# Designing a minibinder against a Bdellovibrionales HD domain protein

The target is the integral HD domain-containing protein from Bdellovibrionales.

Target sequence: MAWDNIPDWSYDSVRALLEALKSVEPSTYHHCLRVGEYSRKLAESMGLNEYEQKVAEFSGLLHDIGKMGIDRAVLLKPGKLDPQERDIIRNHSILSEQIIKPFSADPFFQQIIPAVRGHHERLDGEGYPDKLIGDEIPLMARIILVVDTYDAMSEDRIYRKGLPDDVIYAELKRCSGSQFDAQLVKIFLSAHRFWKKSEKDEETSNLIIRKIA

Starting binder: DEEKRRFTIAIIAAYIALVEAFMNYAERNPRRRSDGGEDNRELRSILQRLKQLLRRLQSSESDEESIQYYSQELQELLQALQRFFQRFARRQ

Predicted starting complex, target first:
């Protein structure tokens, strides 16, 4: 495609944003690195081209950048959130979009920004922030949701240990077609265990960014 | 309050890092050079204003009116940065 160029300046810019996130919210930084890498791998397993794989990767890297702007008392609260606290947390997707919005004229970021904003939209229209339904949800947002949900369930939390893969796979399958794109879940379930065998999360993500720049 | 102040500081710090990274990129890639150095002057002006805003927030007592004023100035700076990248993208 005539406009499928990845801007050279984006590598250093994204790295700088991620380093700022790391200094404020290190667990979210590491989460973003994993989601970026797994989103790229899911895009690759779907047969998407190299440019589209980079859109998925950068969208995943940036999807939670807005969490550095969420009240930490709410962000780190154990247990059930009240409706106001849920609204505060849900705002992170809009904050993430706002942080990367200066790049909105660039075609590469024109694909990333909607994916970042919409990464909590559900196929059934029950998500946020715009309650998009079905194919109104950008493909890259649908990719991030599957990967993000897996990572959130697999990671240790203040209030509980991470869940084993068989439990997570069953939950992804149960919600397939309602919350998640069914084709993406199918591909994820068939490929994910092979990704884990070859991975060093933090170093691999940093190396990928460094190699491309 | 203190939470809103901390949020504003974190966002300003992220934009400072971003502008500095882009300026370094521009220095390493001369064929992407701005027209007669005007881009560098504009980015440096935005950077200086972001740094000044950060210093004011770090040194001031948290009160709601001060934080609101700083948030307005931050929005103006983000709009300026957005316009800069729009012009830069058109030249690519």
């Amino acid at each position: 495609m005539a406009w499928d160029n990845i801007p050279d300046w984006s590598y250093d810019s994204v790295r700088a944003l991620l380093e700022a996130l790391k200094s404020v919210e290190p667990s979210t930084y590491h989460h973003c690195l994993r989601v970026g890498e797994y989103s790229r791998k899911l895009a690759e397993s779907m047969g998407l081209n190299e440019y589209e794989q980079k859109v998925a990767e950068f969208s995943g890297l940036l999807h939670d950048i807005g969490k550095m702007g969420i009240d930490r008392a709410v962000l780190l609260k154990p247990g059930k959130l009240d409706p106001q606290e849920r609204d505060i947390i849900r705002n992170h997707s809009i904050l993430s979009e706002q942080i990367i919005k200066p790049f909105s004229a660039d075609p590469f970021f024109q694909q990333i920004i909607p994916a970042v904003r919409g990464h909590h939209e559900r196929l059934d229209g029950e998500g946020y922030p715009d309650k998009l339904i079905g194919d109104e949800i950008p493909l890259m947002a649908r990719i991030i949701l599957v990967v993000d949900t897996y990572d959130a369930m697999s990671e240790d939390r203040i209030y509980r240990k991470g869940l084993p893969d068989d439990v997570i796979y069953a939950e992804l399958k149960r919600c397939s077609g309602s919350q998640f794109d069914a084709q993406l879940v199918k591909i994820f379930l068939s490929a994910h265990r092979f990704w884990k065998k070859s991975e060093k999360d933090e170093e691999t993500s940093n190396l990928i960014i460094r190699k491309i720049a | 309050d203190e939470e809103k102040r901390r949020f504003t500081i974190a966002i300003i710090a992220a934009y400072i890092a971003l502008v500095e990274a882009f300026m370094n990129y521009a220095e390493r890639n001369p064929r992407r050079r701005s027209d007669g150095g005007e881009d560098n002057r504009e980015l440096r002006s935005i950077l200086q204003r972001l740094k000044q805003l950060l210093r004011r927030l770090q040194s001031s007592e948290s009160d709601e009116e001060s934080i609101q004023y700083y948030s307005q100035e931050l929005q103006e700076l983000l709009q300026a940065l957005q316009r800069f990248f729009q012009r830069f993208a058109r030249r690519q």

Nothing here comes from an experiment: all structures and effects on binding are computed predictions.

## The binder's first helix

The first mutant is A21P/F22Q, in helix 1. The starting binder, our working design, has no reliable placement on the target, so neither old residue has assignable contacts. When the pair is modeled, the complex is destabilized. The mutant also lacks a dependable pose. Proline may disrupt the helix, though there are no contacts to confirm a cause.

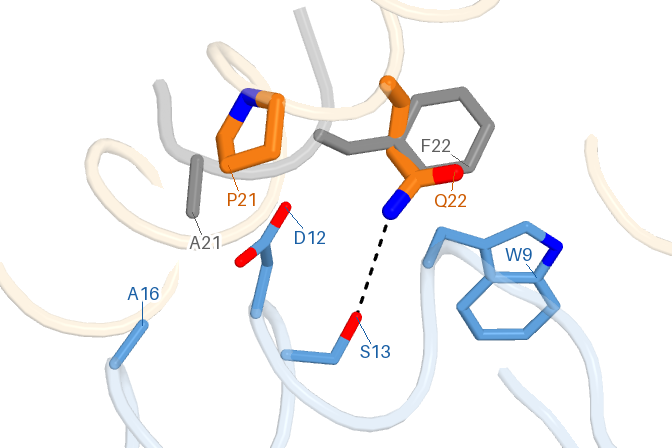
Binder changes A21P/F22Q, with old side chains in gray, new ones in orange, and target W9, D12, S13 and A16 in blue. Each close-up shows one of several predicted models, with close polar atoms joined by dashes; the description keeps to bonds found in a majority of the models.

A10D/A14D puts acids in place of two helix 1 alanines, again without known partners. This mutant is predicted to bind less tightly than the working design. Its placement stays uncertain, but aspartate's poor fit to helices and the cost of burying charge are plausible reasons.

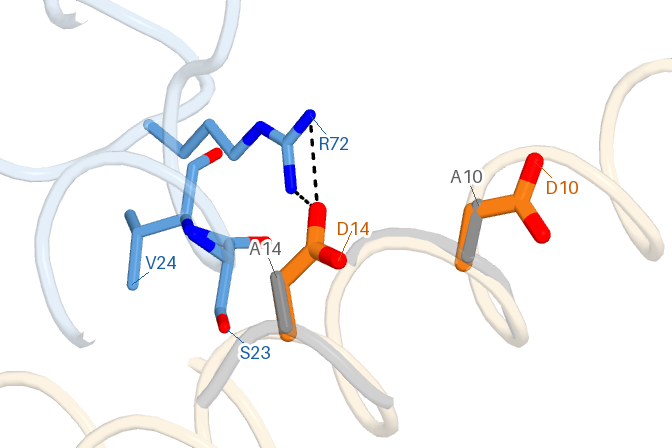
A10D/A14D with target S23, V24 and R72, the old binder overlaid on the new pose.

L18Y/A89M enlarges one side chain in helix 1 and one in helix 3, neither with established contacts. When you put these into the binder, predicted affinity roughly holds. Extra bulk brings no clear binding mode, and we keep the starting sequence.

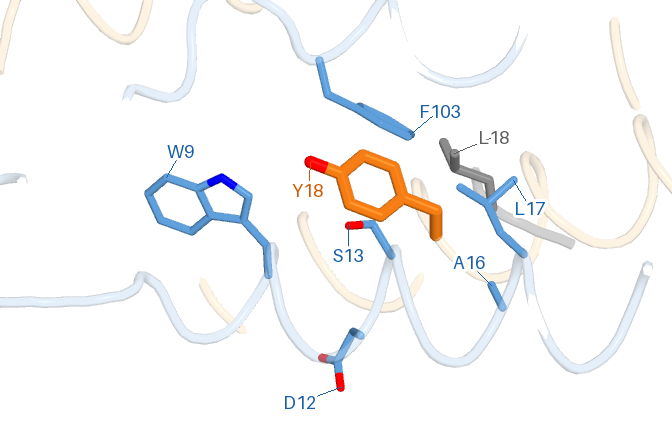
L18Y among target W9, D12, S13, A16, L17 and F103.

E3H/F22Q replaces an acid and an aromatic ring far apart on the still unplaced helix 1. Predicted engagement with the target intensifies greatly, and this becomes the working design. A defined pose appears: binder H3 rests against target I88, while binder Q22 hydrogen bonds to target S13 and the backbone of target W9. These contacts may position the helix at two distant points. Neither change is tested alone, and the earlier proline may have masked a benefit of Q22.

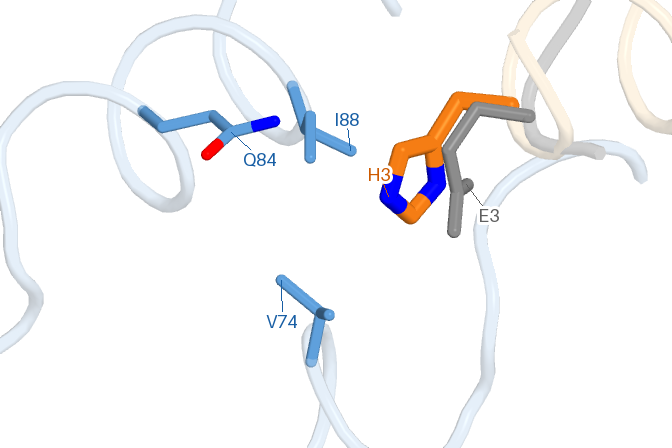
E3H with target V74, Q84 and I88, the old binder overlaid on the new pose.

## The face formed by helices 1 and 3

Y25S/F85Y alters two binder aromatics: Y25 lies against target D8 and W9, and F85 against target W9, P102 and F103. I'd call this pair a heavy loser for predicted binding. The pose is no longer reliable. Serine may leave the target's tryptophan poorly covered, though the added hydroxyl at 85 could also contribute.

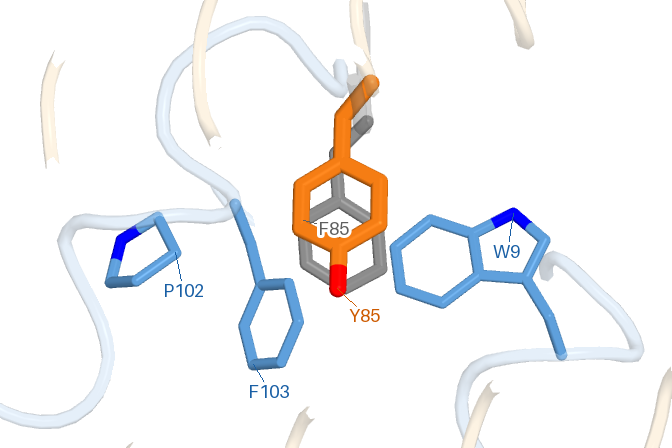
F85Y with target W9, P102 and F103, the mutant overlaid on the earlier pose.

In H3F/A14V, the old histidine touches target I88 and the old alanine target I99. Here's the deal with this mutant: it is predicted to bind far worse. No trustworthy placement remains. Losing histidine's polar ring may matter, or valine, which branches next to the backbone, may fit the helix badly.

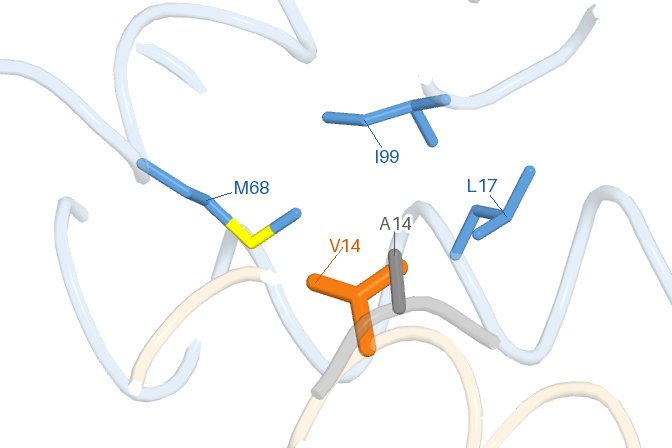
A14V beside target L17, M68 and I99.

A17M/L81W enlarges binder A17, which meets target A16, and binder L81, which meets target P102. The modeled complex is strongly destabilized. Its arrangement becomes uncertain, perhaps because one or both larger side chains hold the surfaces apart.

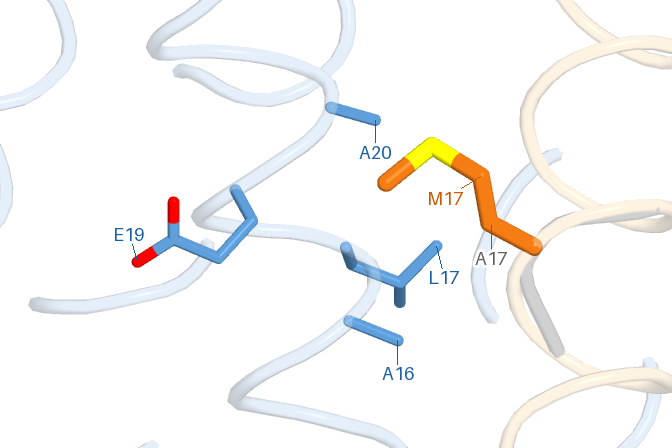
A17M with target A16, L17, E19 and A20, the mutant overlaid on the earlier pose.

## The target loops around D71 and P102

R6Y/Q82E changes two polar contacts. Binder R6 forms a salt bridge with target D71, while binder Q82 touches target P102 and hydrogen bonds to target S104 and the K101 backbone. This mutant is expected to bind less tightly than the working design. Y6 and E82 still touch target D71 and P102 respectively, but the salt bridge and hydrogen bonds disappear. Either loss could explain the result. Unlike glutamine, charged glutamate cannot donate a hydrogen bond to a backbone carbonyl.

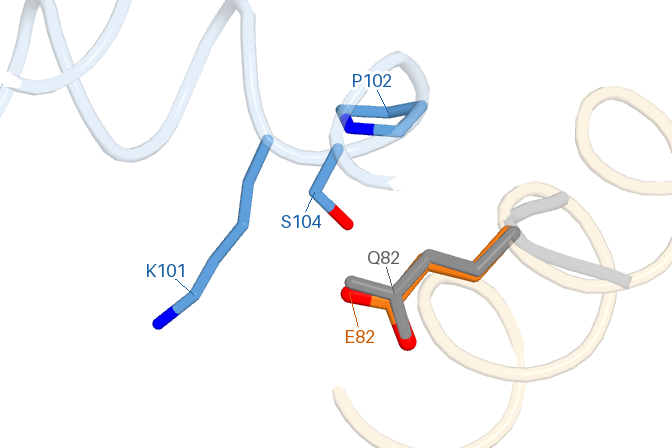
Q82E beside target K101, P102 and S104.

R6V/F7A shortens that same arginine along with binder F7, which contacts target G69, I70, N91 and L95. When you make both changes, predicted affinity rises, and the working design takes them on. V6 only grazes target G69, I70 and D71, and A7 retains contact with target L95. Binder H3 now touches and hydrogen bonds to target D71, while binder I11 loses target L95. Less bulk may let this end of the helix settle differently, and the salt bridge appears dispensable in this setting.

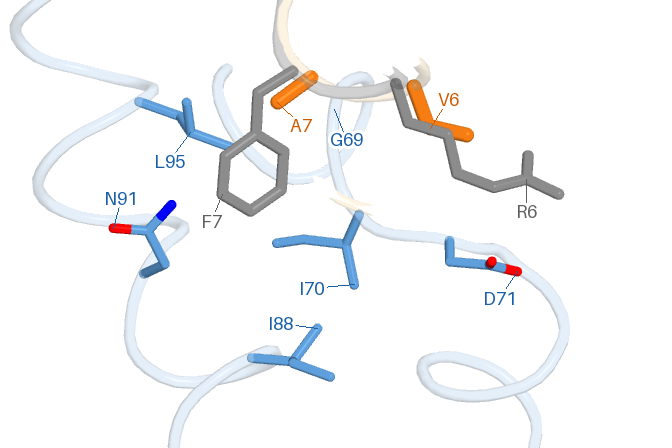
R6V/F7A with target G69, I70, D71, I88, N91 and L95.

## The patch around target W9, L17 and I99

L18A/F85Y changes binder L18, nestled against target S13, L17, P102 and F103, and binder F85, which shares the latter two partners and also meets target W9. Predicted engagement fades sharply. The binder has no settled placement. Shortening such a central leucine probably leaves a hydrophobic gap, although its effect is not separated from the tyrosine's.

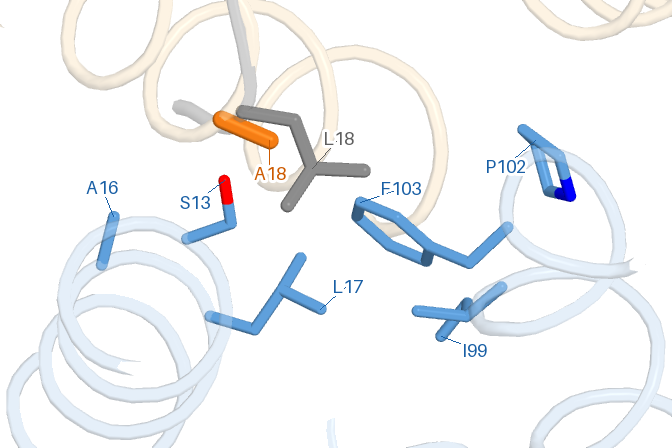
L18A among target S13, A16, L17, I99, P102 and F103.

A14K/A89G replaces the alanine against target I99 and another that just brushes target D106. I'd call it a major loser for modeled binding. The pose becomes unreliable. Lysine may force charge into a nonpolar site, and glycine may loosen the end of helix 3.

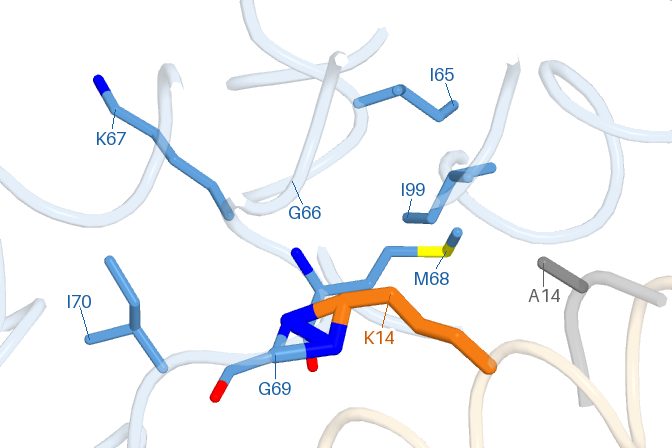
A14K with target I65, M68, G69, I70 and I99.

In A21Q/L78A, the old alanine lightly touches target D12 and A16, and the old leucine lies against target K101 and P102. The upshot is much worse predicted binding. Q21 makes fuller contact with target D12 and A16, but A78 has no lasting partner. Binder L18 also loses target P102, and binder Q82 loses its bond to the target K101 backbone. Added bulk at 21, lost support at 78, or both may shift the binder away from this segment.

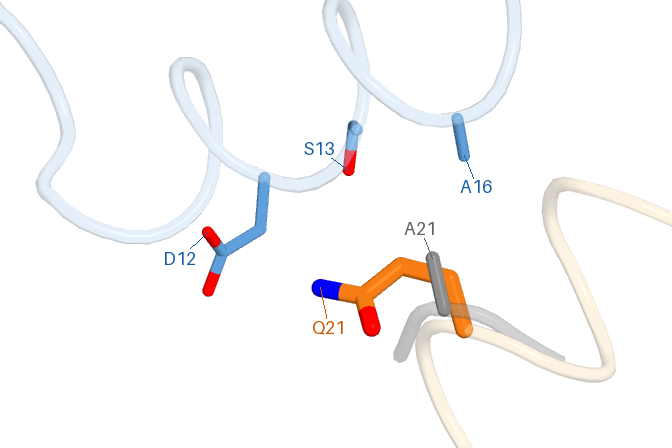
A21Q beside target D12, S13 and A16.

A14L/R32D changes the alanine facing target I99 and a binder loop arginine that skims target D8. When it is modeled, the complex is essentially unaffected, so the working design stays. L14 reaches target L17, M68 and I99, D32 makes no consistent contact, and binder L18 loses target P102. Position 14 can apparently accommodate leucine, but its extra packing may be offset nearby.

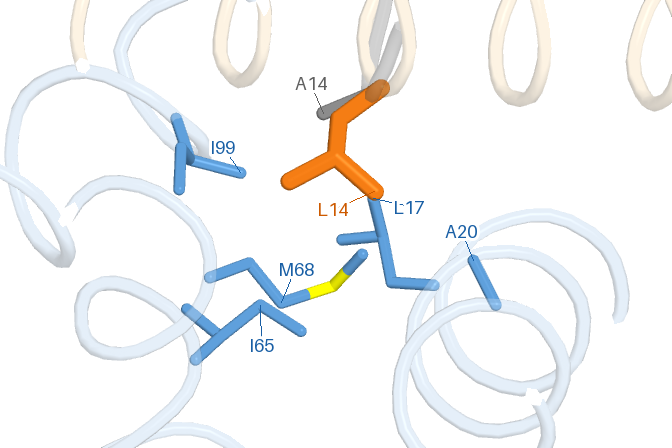
A14L among target L17, A20, I65, M68 and I99.

A14E/F85Y alters the alanine on target I99 and the phenylalanine on target W9, P102 and F103. This mutant is predicted to bind far less tightly than the working design. No dependable pose emerges. An acid among hydrophobic target side chains is a likely liability.

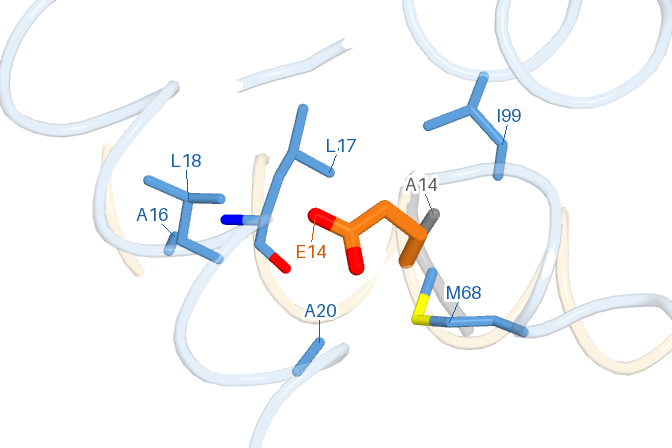
A14E with target A16, L17, L18, A20, M68 and I99, the mutant overlaid on the earlier pose.

A14G/F85Y starts from those same residues and contacts. When you put this pair into the binder, predicted affinity rises, and both changes are kept. G14 only brushes target L17 and I99, while Y85 keeps the phenylalanine's partners. Binder I11 regains target L95, and binder H3 loses its hydrogen bond to target D71.

This mutant differs from the previous one only at 14, so glycine is clearly favored over glutamate there. It may let helix 1 reseat, but the gain over the working design cannot be assigned to either change alone. The earlier F85Y mutants may have suffered from their accompanying changes, or tyrosine may need G14.

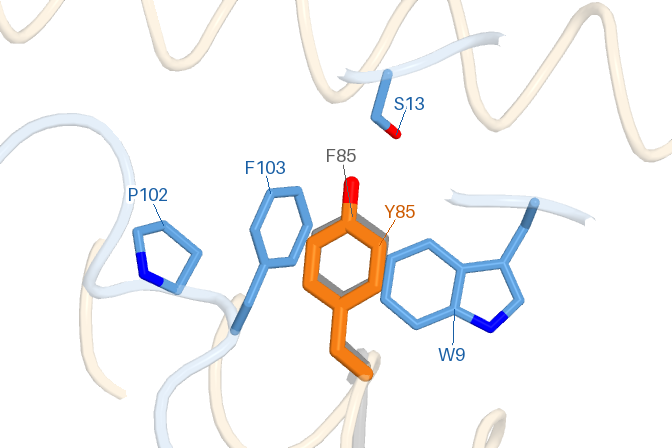
F85Y beside target W9, S13, P102 and F103.

## The whole interface

The best design carries E3H/R6V/F7A/A14G/F22Q/F85Y. It has a confidently modeled interface and is predicted to bind far better than the start.

Final sequence: DEHKRVATIAIIAGYIALVEAQMNYAERNPRRRSDGGEDNRELRSILQRLKQLLRRLQSSESDEESIQYYSQELQELLQALQRFYQRFARRQ

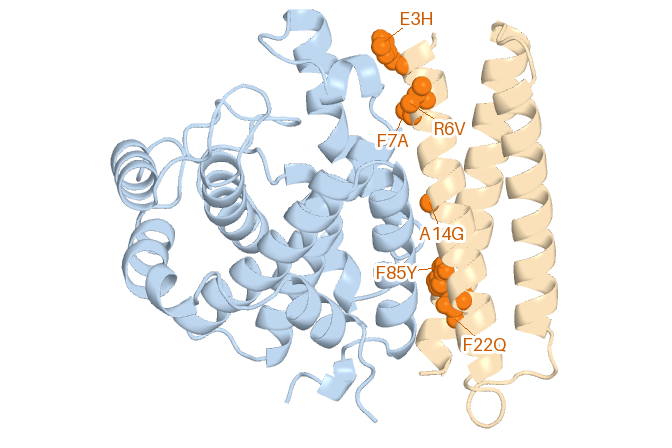
The final complex, with the target in pale blue, the binder in pale orange, and side chains that differ from the start as orange spheres.

The predictions favor a largely hydrophobic face across two helices. Binder L18, L78, L81 and Y85 gather around target P102, while aromatics at binder positions 25, 85 and 88 cover target W9. Polar contacts complete the face: binder Q82 bonds to target S104 and the K101 backbone, binder Y15 bonds to the target Q98 backbone, and binder R28 pairs with target D12. Positions 15, 28 and 88 are never varied, so their importance is inferred from structure alone.

Along helix 1, the predictions favor histidine at 3, against target D71 and I88, and small side chains at 6 and 7. Glutamine at 22 arrives with H3, although it is not among the final contacts. Position 14 does best as glycine paired with Y85, and also accommodates alanine or leucine.

Because the changes come in pairs, the warnings are tentative. The predictions argue against charge at 14, proline within helix 1, an acid at 82, added bulk at 17 and 81 together, and trimming the large side chains at 18, 25 or 78.